Student: What about the histidine on a helix at this site, just past a run of acidic residues? It belongs to the target, a DUF3145 domain-containing protein from Actinomycetes, and the binder is a nanobody.

Target: MTQGVLYVHSAPRALTPHIEWAASGVLSVPARIRWEDQPVGRGLQRAEMTWRGREDTGARLVSALRGMHEVRFEVTQESTAAVDGARWSCTPELGIHHAATDHAGNIVLTEDHVRGCMERAGDDPAALRRELGIALGSPWDEDLEIYRHAGEGVPMRWLHRVS

Starting nanobody: QVQLVESGGGSVQAGGSLRLSCAASGKTFRIFAMGWFRQAPGKEREGVAALIRSARSTYYADSVKGRFTVSLDNAKNTVYLQMNSLKPEDTALYYCAAKRGYSLKVFPEEYYNYWGQGTQVTVSA

Predicted complex (target, then binder):
Amino acid sequence: MTQGVLYVHSAPRALTPHIEWAASGVLSVPARIRWEDQPVGRGLQRAEMTWRGREDTGARLVSALRGMHEVRFEVTQESTAAVDGARWSCTPELGIHHAATDHAGNIVLTEDHVRGCMERAGDDPAALRRELGIALGSPWDEDLEIYRHAGEGVPMRWLHRVS
Amino acid sequence: QVQLVESGGGSVQAGGSLRLSCAASGKTFRIFAMGWFRQAPGKEREGVAALIRSARSTYYADSVKGRFTVSLDNAKNTVYLQMNSLKPEDTALYYCAAKRGYSLKVFPEEYYNYWGQGTQVTVSA
């Protein structure tokens, strides 16, 4: 048994019952999702929901939601003694990023993943920095940031940041 | 990479209020959660309150629930701890801390990557 969070950063209002139905199917209990307006756009909703389940639950939630157009979501899963934690992020523009996490929830990269980044980057330090950023999920985090904080006092640096 | 500076500590009489501030600077983009910890003389440091920056979830130790409120001003990168109905047992050095990891376990201090220097709160009877 483990636990985690489903963050729906943005979904059209019409899709919220479908997200609830899909999550309920994965969890085998009615999902209690409290929706609120997503100020980034008209007709958009956001939510977060903690869940408890088996160690395949995070992956199953991602699989159930990945086919829903225009949904921006993130799933975290806590580690157990038997398995590492995990984090998934999905945006329509970038698709899915997935990484293992340690007990504190920090993203970890395998030796093979890091070696692959080095091979693709060759002798170019800027390319290596970009490859490692992708491996850590930075482009997804950058895309999702405005949805996380919409309607709050977001520092001007974030709104004008060039990545 | 992230610097945290606490302020707002001081001395008050029991029943009084204080508001602590924690200004964050540097690469704050990757901070997942912010927390307040305290250490009274002769005791281990303990978690007091925490919030998740990208969600509006807040967490409190039972000893302060209902009296303390943690909040975030994203525009100023500043976390506040509003402490009301203060008691002598709230006397401690209060630390602000920041966590990059995505675990919802917000009170293990070993999960926090950045720490302030602390601000003293003293509550007299």

Tutor: That is His149, numbering sequentially along each chain, as we also do for the nanobody. It meets the binder's Arg53 in CDR2 and Asn74 in the framework, while CDR3 lies along the target's loop from His103 to Asn106. All structures and outcomes here are computed, so real binding may differ.

Student: Does R53Y make a better or a worse binder?

Tutor: Neither; it is predicted to stay comparable. Arg53 forms a salt bridge with the target's Glu145 and a hydrogen bond to His149. Tyrosine keeps only a nonpolar contact with His149, and the pose shifts, suggesting those polar bonds are dispensable. The starting design remains the baseline.

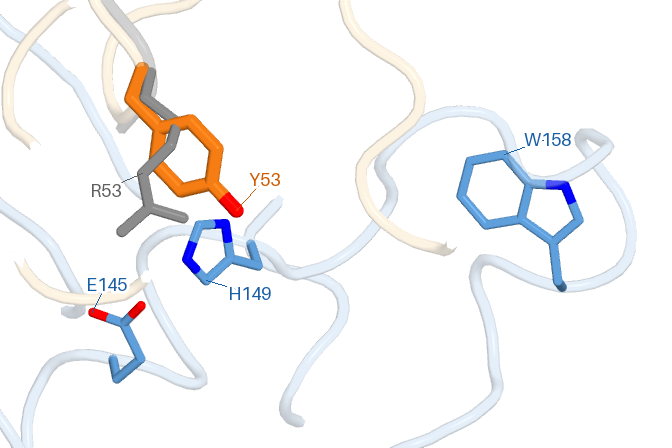
R53Y near the target's Glu145, His149 and Trp158, with the old side chain gray, the new one orange and target residues blue. Throughout, dashed lines are the polar contacts of just the one model drawn; the discussion ignores those that don't recur across predictions.

Student: Is the binder worse than the baseline after Y102V, in CDR3?

Tutor: No, it is predicted to bind better. Valine gives up tyrosine's contact with the target's Ile107 but still rests against Thr76, Arg87 and Gly105, keeping the backbone hydrogen bond to Gly105. Perhaps a compact, beta-branched residue suits that backbone pairing. This candidate becomes the baseline.

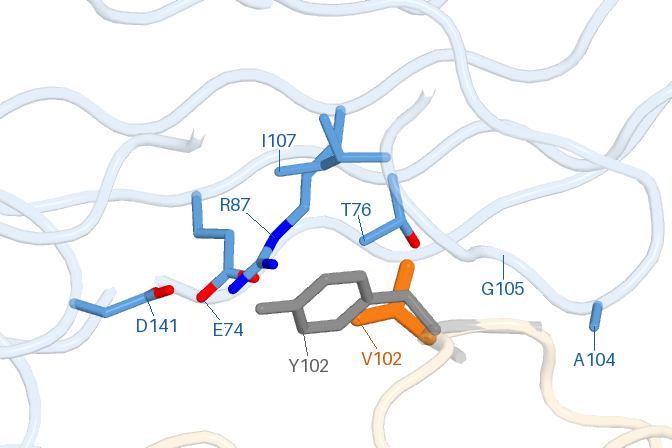
Y102V beside the target's Thr76, Arg87, Gly105 and Ile107.

Student: What would you expect F29Y, S54L and R56L together to do to binding?

Tutor: Probably weaken it. In a shifted pose, Leu54 reaches the target's Tyr7 and Arg148, where serine only grazes Arg148 and His149. But Leu56 cannot keep arginine's salt bridge to Glu152, and CDR1's Tyr29 only brushes Glu145, whereas phenylalanine lies against it and Glu142. Either loss could contribute, and the baseline stays.

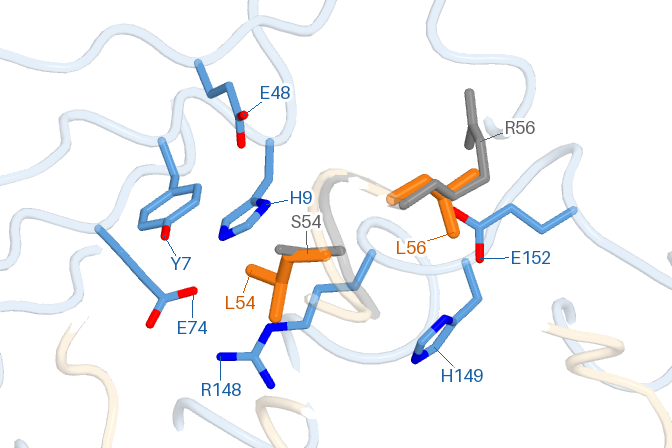
S54L and R56L near the target's Tyr7, Arg148 and Glu152.

Student: How is binding affected by Y111I, in CDR3?

Tutor: Very negatively, in the prediction. Tyr111 covers the target's His103 and Ala104. Isoleucine reaches only Ala104, and the binder's Lys99 loses its hydrogen bond to that residue's backbone. A broad ring seems to fit this loop better, so tyrosine stays.

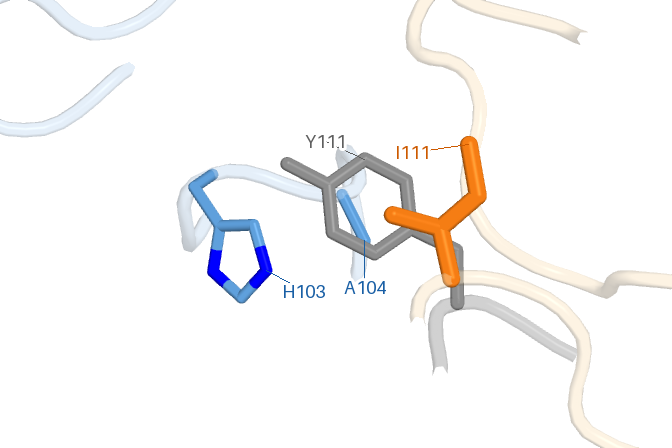
Y111I beside the target's His103 and Ala104.

Student: Does the G101R candidate bind more tightly than the baseline?

Tutor: No, far less tightly, by prediction. The backbone of Gly101, in CDR3, hydrogen-bonds to the target's Asn106. With arginine there is no reliable placement of the binder. A side chain may not fit, or the loop may need glycine's flexibility. We keep glycine.

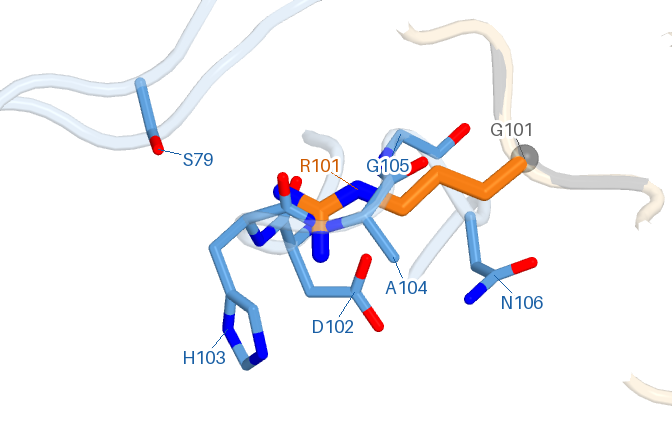
G101R laid onto the earlier pose, near the target's Ala104, Gly105 and Asn106.

Student: Does the Y111R candidate bind less well than the baseline?

Tutor: Yes, it is expected to bind far less well. The pose becomes too uncertain to read contacts from. Like isoleucine, arginine lacks the aromatic ring that lies over the target's His103 and Ala104, which may explain both results. It is dropped.

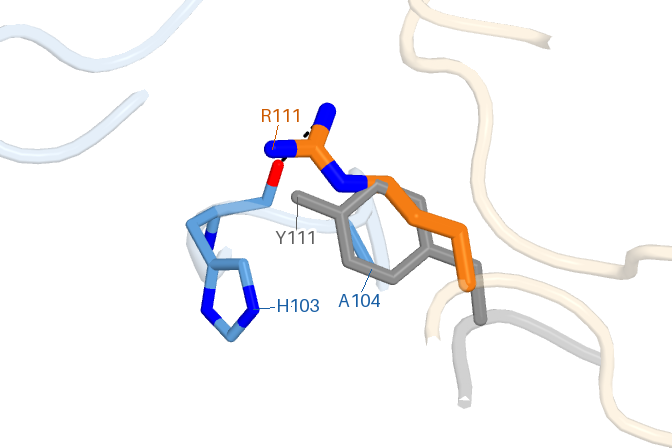
Y111R with the target's His103 and Ala104.

Student: With Val102 in place, does R53Y make the binder better or worse?

Tutor: Neither; predicted binding is again comparable. Tyrosine gives up the target's Glu145 and His149, keeps Trp158 and adds Met156, while the binder's Arg30 meets Arg148. New nonpolar contacts may offset the lost polar ones. Arg53 stays.

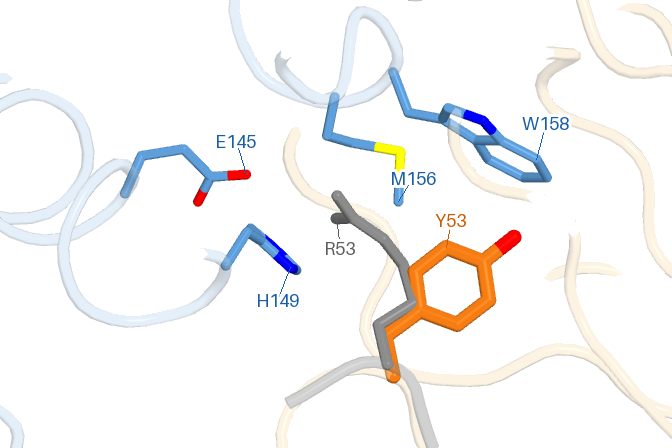
R53Y among the target's Glu145, His149, Met156 and Trp158.

Student: Is the binder worse after G101N?

Tutor: Yes, far worse in the model. Glycine's backbone bond to the target's Asn106 gives way to an unresolved pose. Asparagine is smaller than arginine and neutral, so positive charge alone seems an unlikely explanation. The baseline is unchanged.

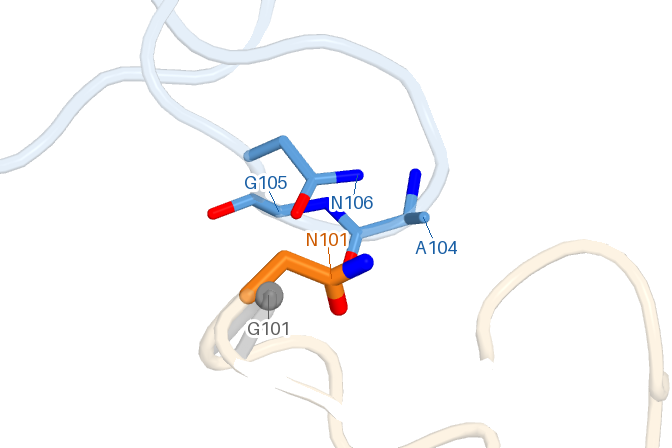
G101N overlaid on the earlier pose, by the target's Ala104, Gly105 and Asn106.

Student: What should K99M with Y111I do to binding?

Tutor: Probably weaken it greatly. Methionine cannot donate lysine's hydrogen bond to the target's Ala104, the ring over His103 is gone, and no dependable pose emerges. Y111I is already very costly alone, so the share due to K99M is unknown. Neither is kept.

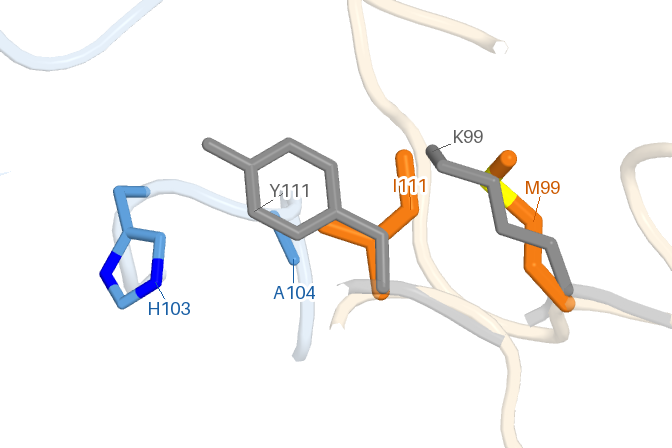
K99M and Y111I laid onto the earlier pose, near the target's His103 and Ala104.

Student: How do F29Y, S54W and S57N together affect binding?

Tutor: Positively, the prediction says. Where Ser54 hardly reaches the target, tryptophan spreads across Tyr7, His9, Glu74, Arg87 and Arg148. Its large ring plausibly suits the aromatics and flat arginine groups there. Asn57, also in CDR2, gains a hydrogen bond to the target's Glu48, and Tyr29 adds Asp141 to its helix contacts.

The pose shifts, bringing the binder's Phe32 onto Tyr7 and Ala55 onto Glu48, while Arg53 stops resting against His149. No single substitution can take the credit, and all three enter the baseline.

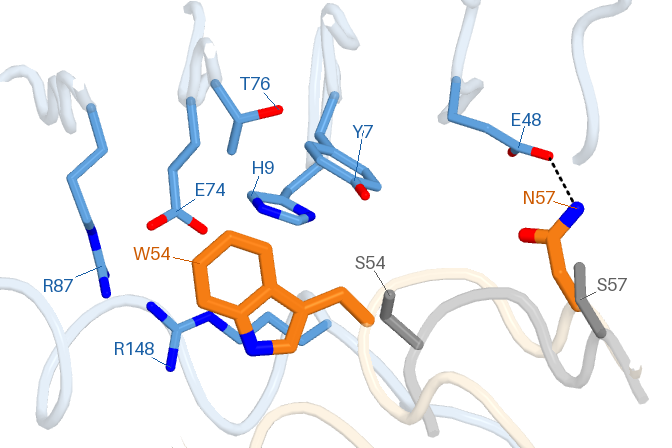
S54W and S57N among the target's Tyr7, His9, Glu48, Glu74, Arg87 and Arg148.

Student: Does the W54G candidate bind more tightly?

Tutor: No, it is computed to bind far less tightly. Glycine abandons tryptophan's patch and merely skims the target's Glu48. The binder's Phe32, Ala55 and Asn74 also lose contacts. Trp54 appears to anchor its surroundings, so it stays.

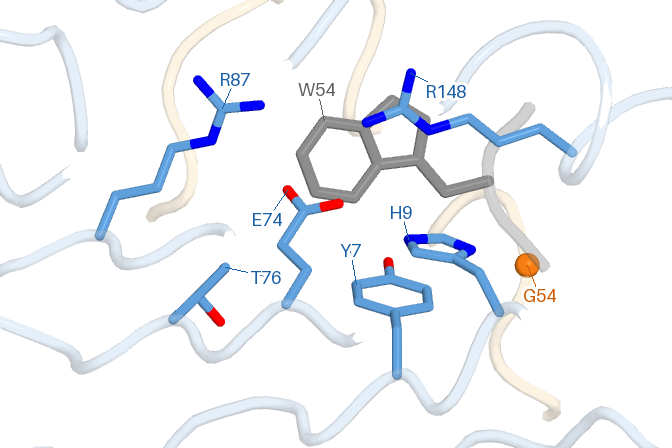
W54G facing the target's Tyr7, His9, Glu74, Arg87 and Arg148.

Student: Does a candidate with R30S and L51Y bind less well?

Tutor: No, it is predicted to bind better. CDR1 position 30 only grazes the target with either residue. In CDR2, Leu51 has no lasting contact, while tyrosine hydrogen-bonds to the target's Glu152, and the binder's Asn74 gains a backbone bond to that same residue. The effects cannot be separated, and both substitutions join the baseline.

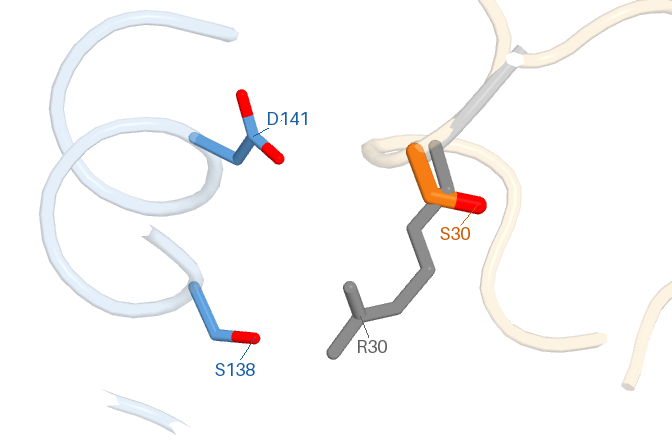
R30S near the target's Ser138 and Asp141.

Student: Does Y51R then make it better or worse?

Tutor: Neither; expected binding stays comparable. Arginine finds no stable partner. The binder's Tyr51 and Asn74 bonds to the target's Glu152 vanish, as does the Asn57 bond to Glu48, while Trp54 gains a backbone bond to Arg46. So tyrosine's hydrogen bond looks optional, though we retain Tyr51.

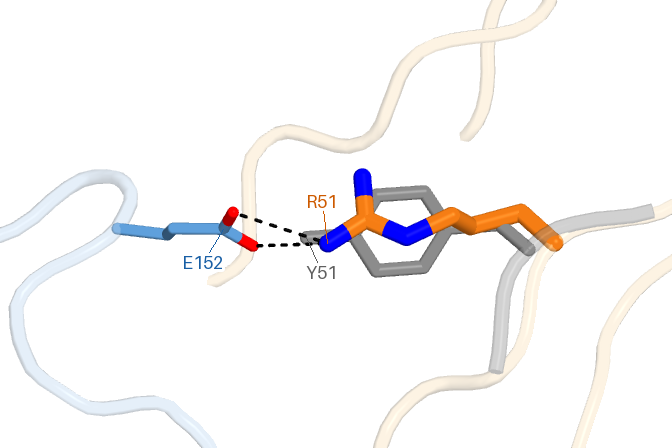
Y51R near the target's Glu152.

Student: Is the binder worse after P108E, in CDR3?

Tutor: No, it is modelled to bind about the same. Neither residue holds on to the target. The binder's Lys99 loses its bond to Ala104, and Ser103 and Leu104 lose theirs to Glu78, while Arg56 gains contact with His149. The contacts do not explain why this costs so little. Proline stays.

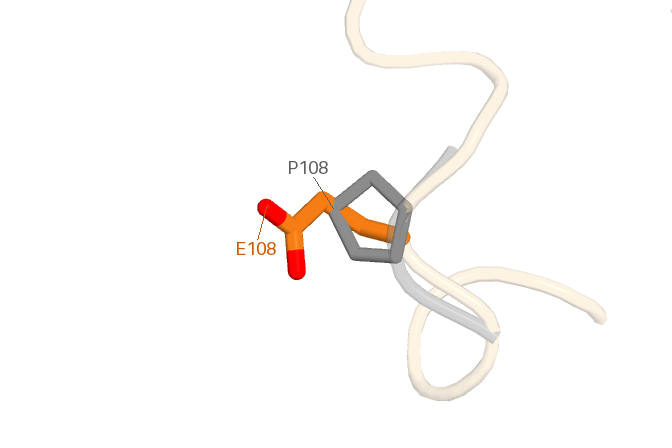
P108E, with no target residue close enough to draw.

Student: What would you expect from Y51G with G101D?

Tutor: Probably much weaker binding. The baseline's bonds to the target's Glu152 and Asn106 give way to a pose too uncertain to interpret. The other substitutions at 101 make G101D the likelier cause, but Y51G may contribute. Both are dropped.

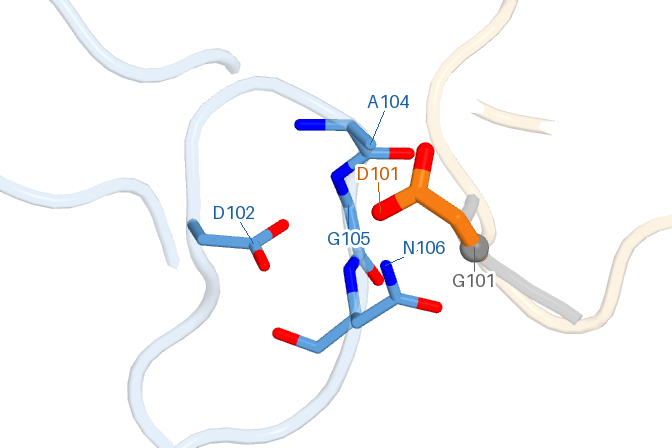
G101D laid onto the earlier pose, near the target's Asp102, Ala104, Gly105 and Asn106.

Student: Which design is best overall?

Tutor: The one carrying F29Y, R30S, L51Y, S54W, S57N and Y102V. It is predicted to bind far better than the start, with a confidently modelled interface.

Final nanobody: QVQLVESGGGSVQAGGSLRLSCAASGKTYSIFAMGWFRQAPGKEREGVAAYIRWARNTYYADSVKGRFTVSLDNAKNTVYLQMNSLKPEDTALYYCAAKRGVSLKVFPEEYYNYWGQGTQVTVSA

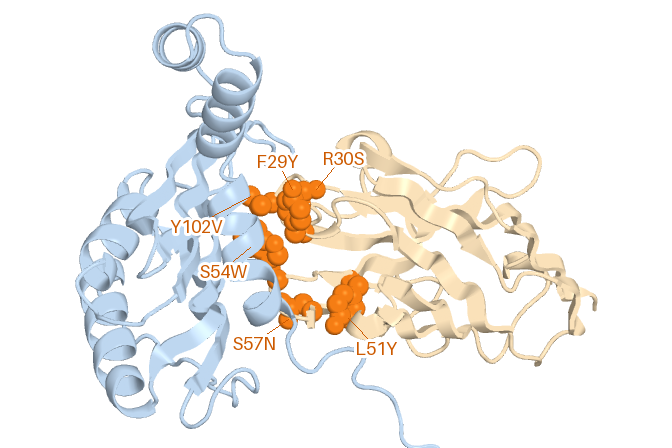
The final complex, target pale blue and binder pale orange, with side chains that differ from the start as orange spheres.

Student: So what does this target want from a binder?

Tutor: The predictions favor a large aromatic at binder position 54, against the target's Tyr7, Glu74, Arg87 and Arg148. In CDR3 they favor glycine at 101, compact valine at 102 and tyrosine at 111, all along the target's His103 to Asn106 loop.

Around these, the best design lays Tyr29 on the acidic helix and offers Arg56 and Asn57 to the target's Glu152 and Glu48, though their individual worth is unresolved. Binder positions 51, 53 and 108 tolerate the single substitutions tried. The predictions argue against adding a side chain at 101, removing the ring at 111, or stripping position 54 down to glycine.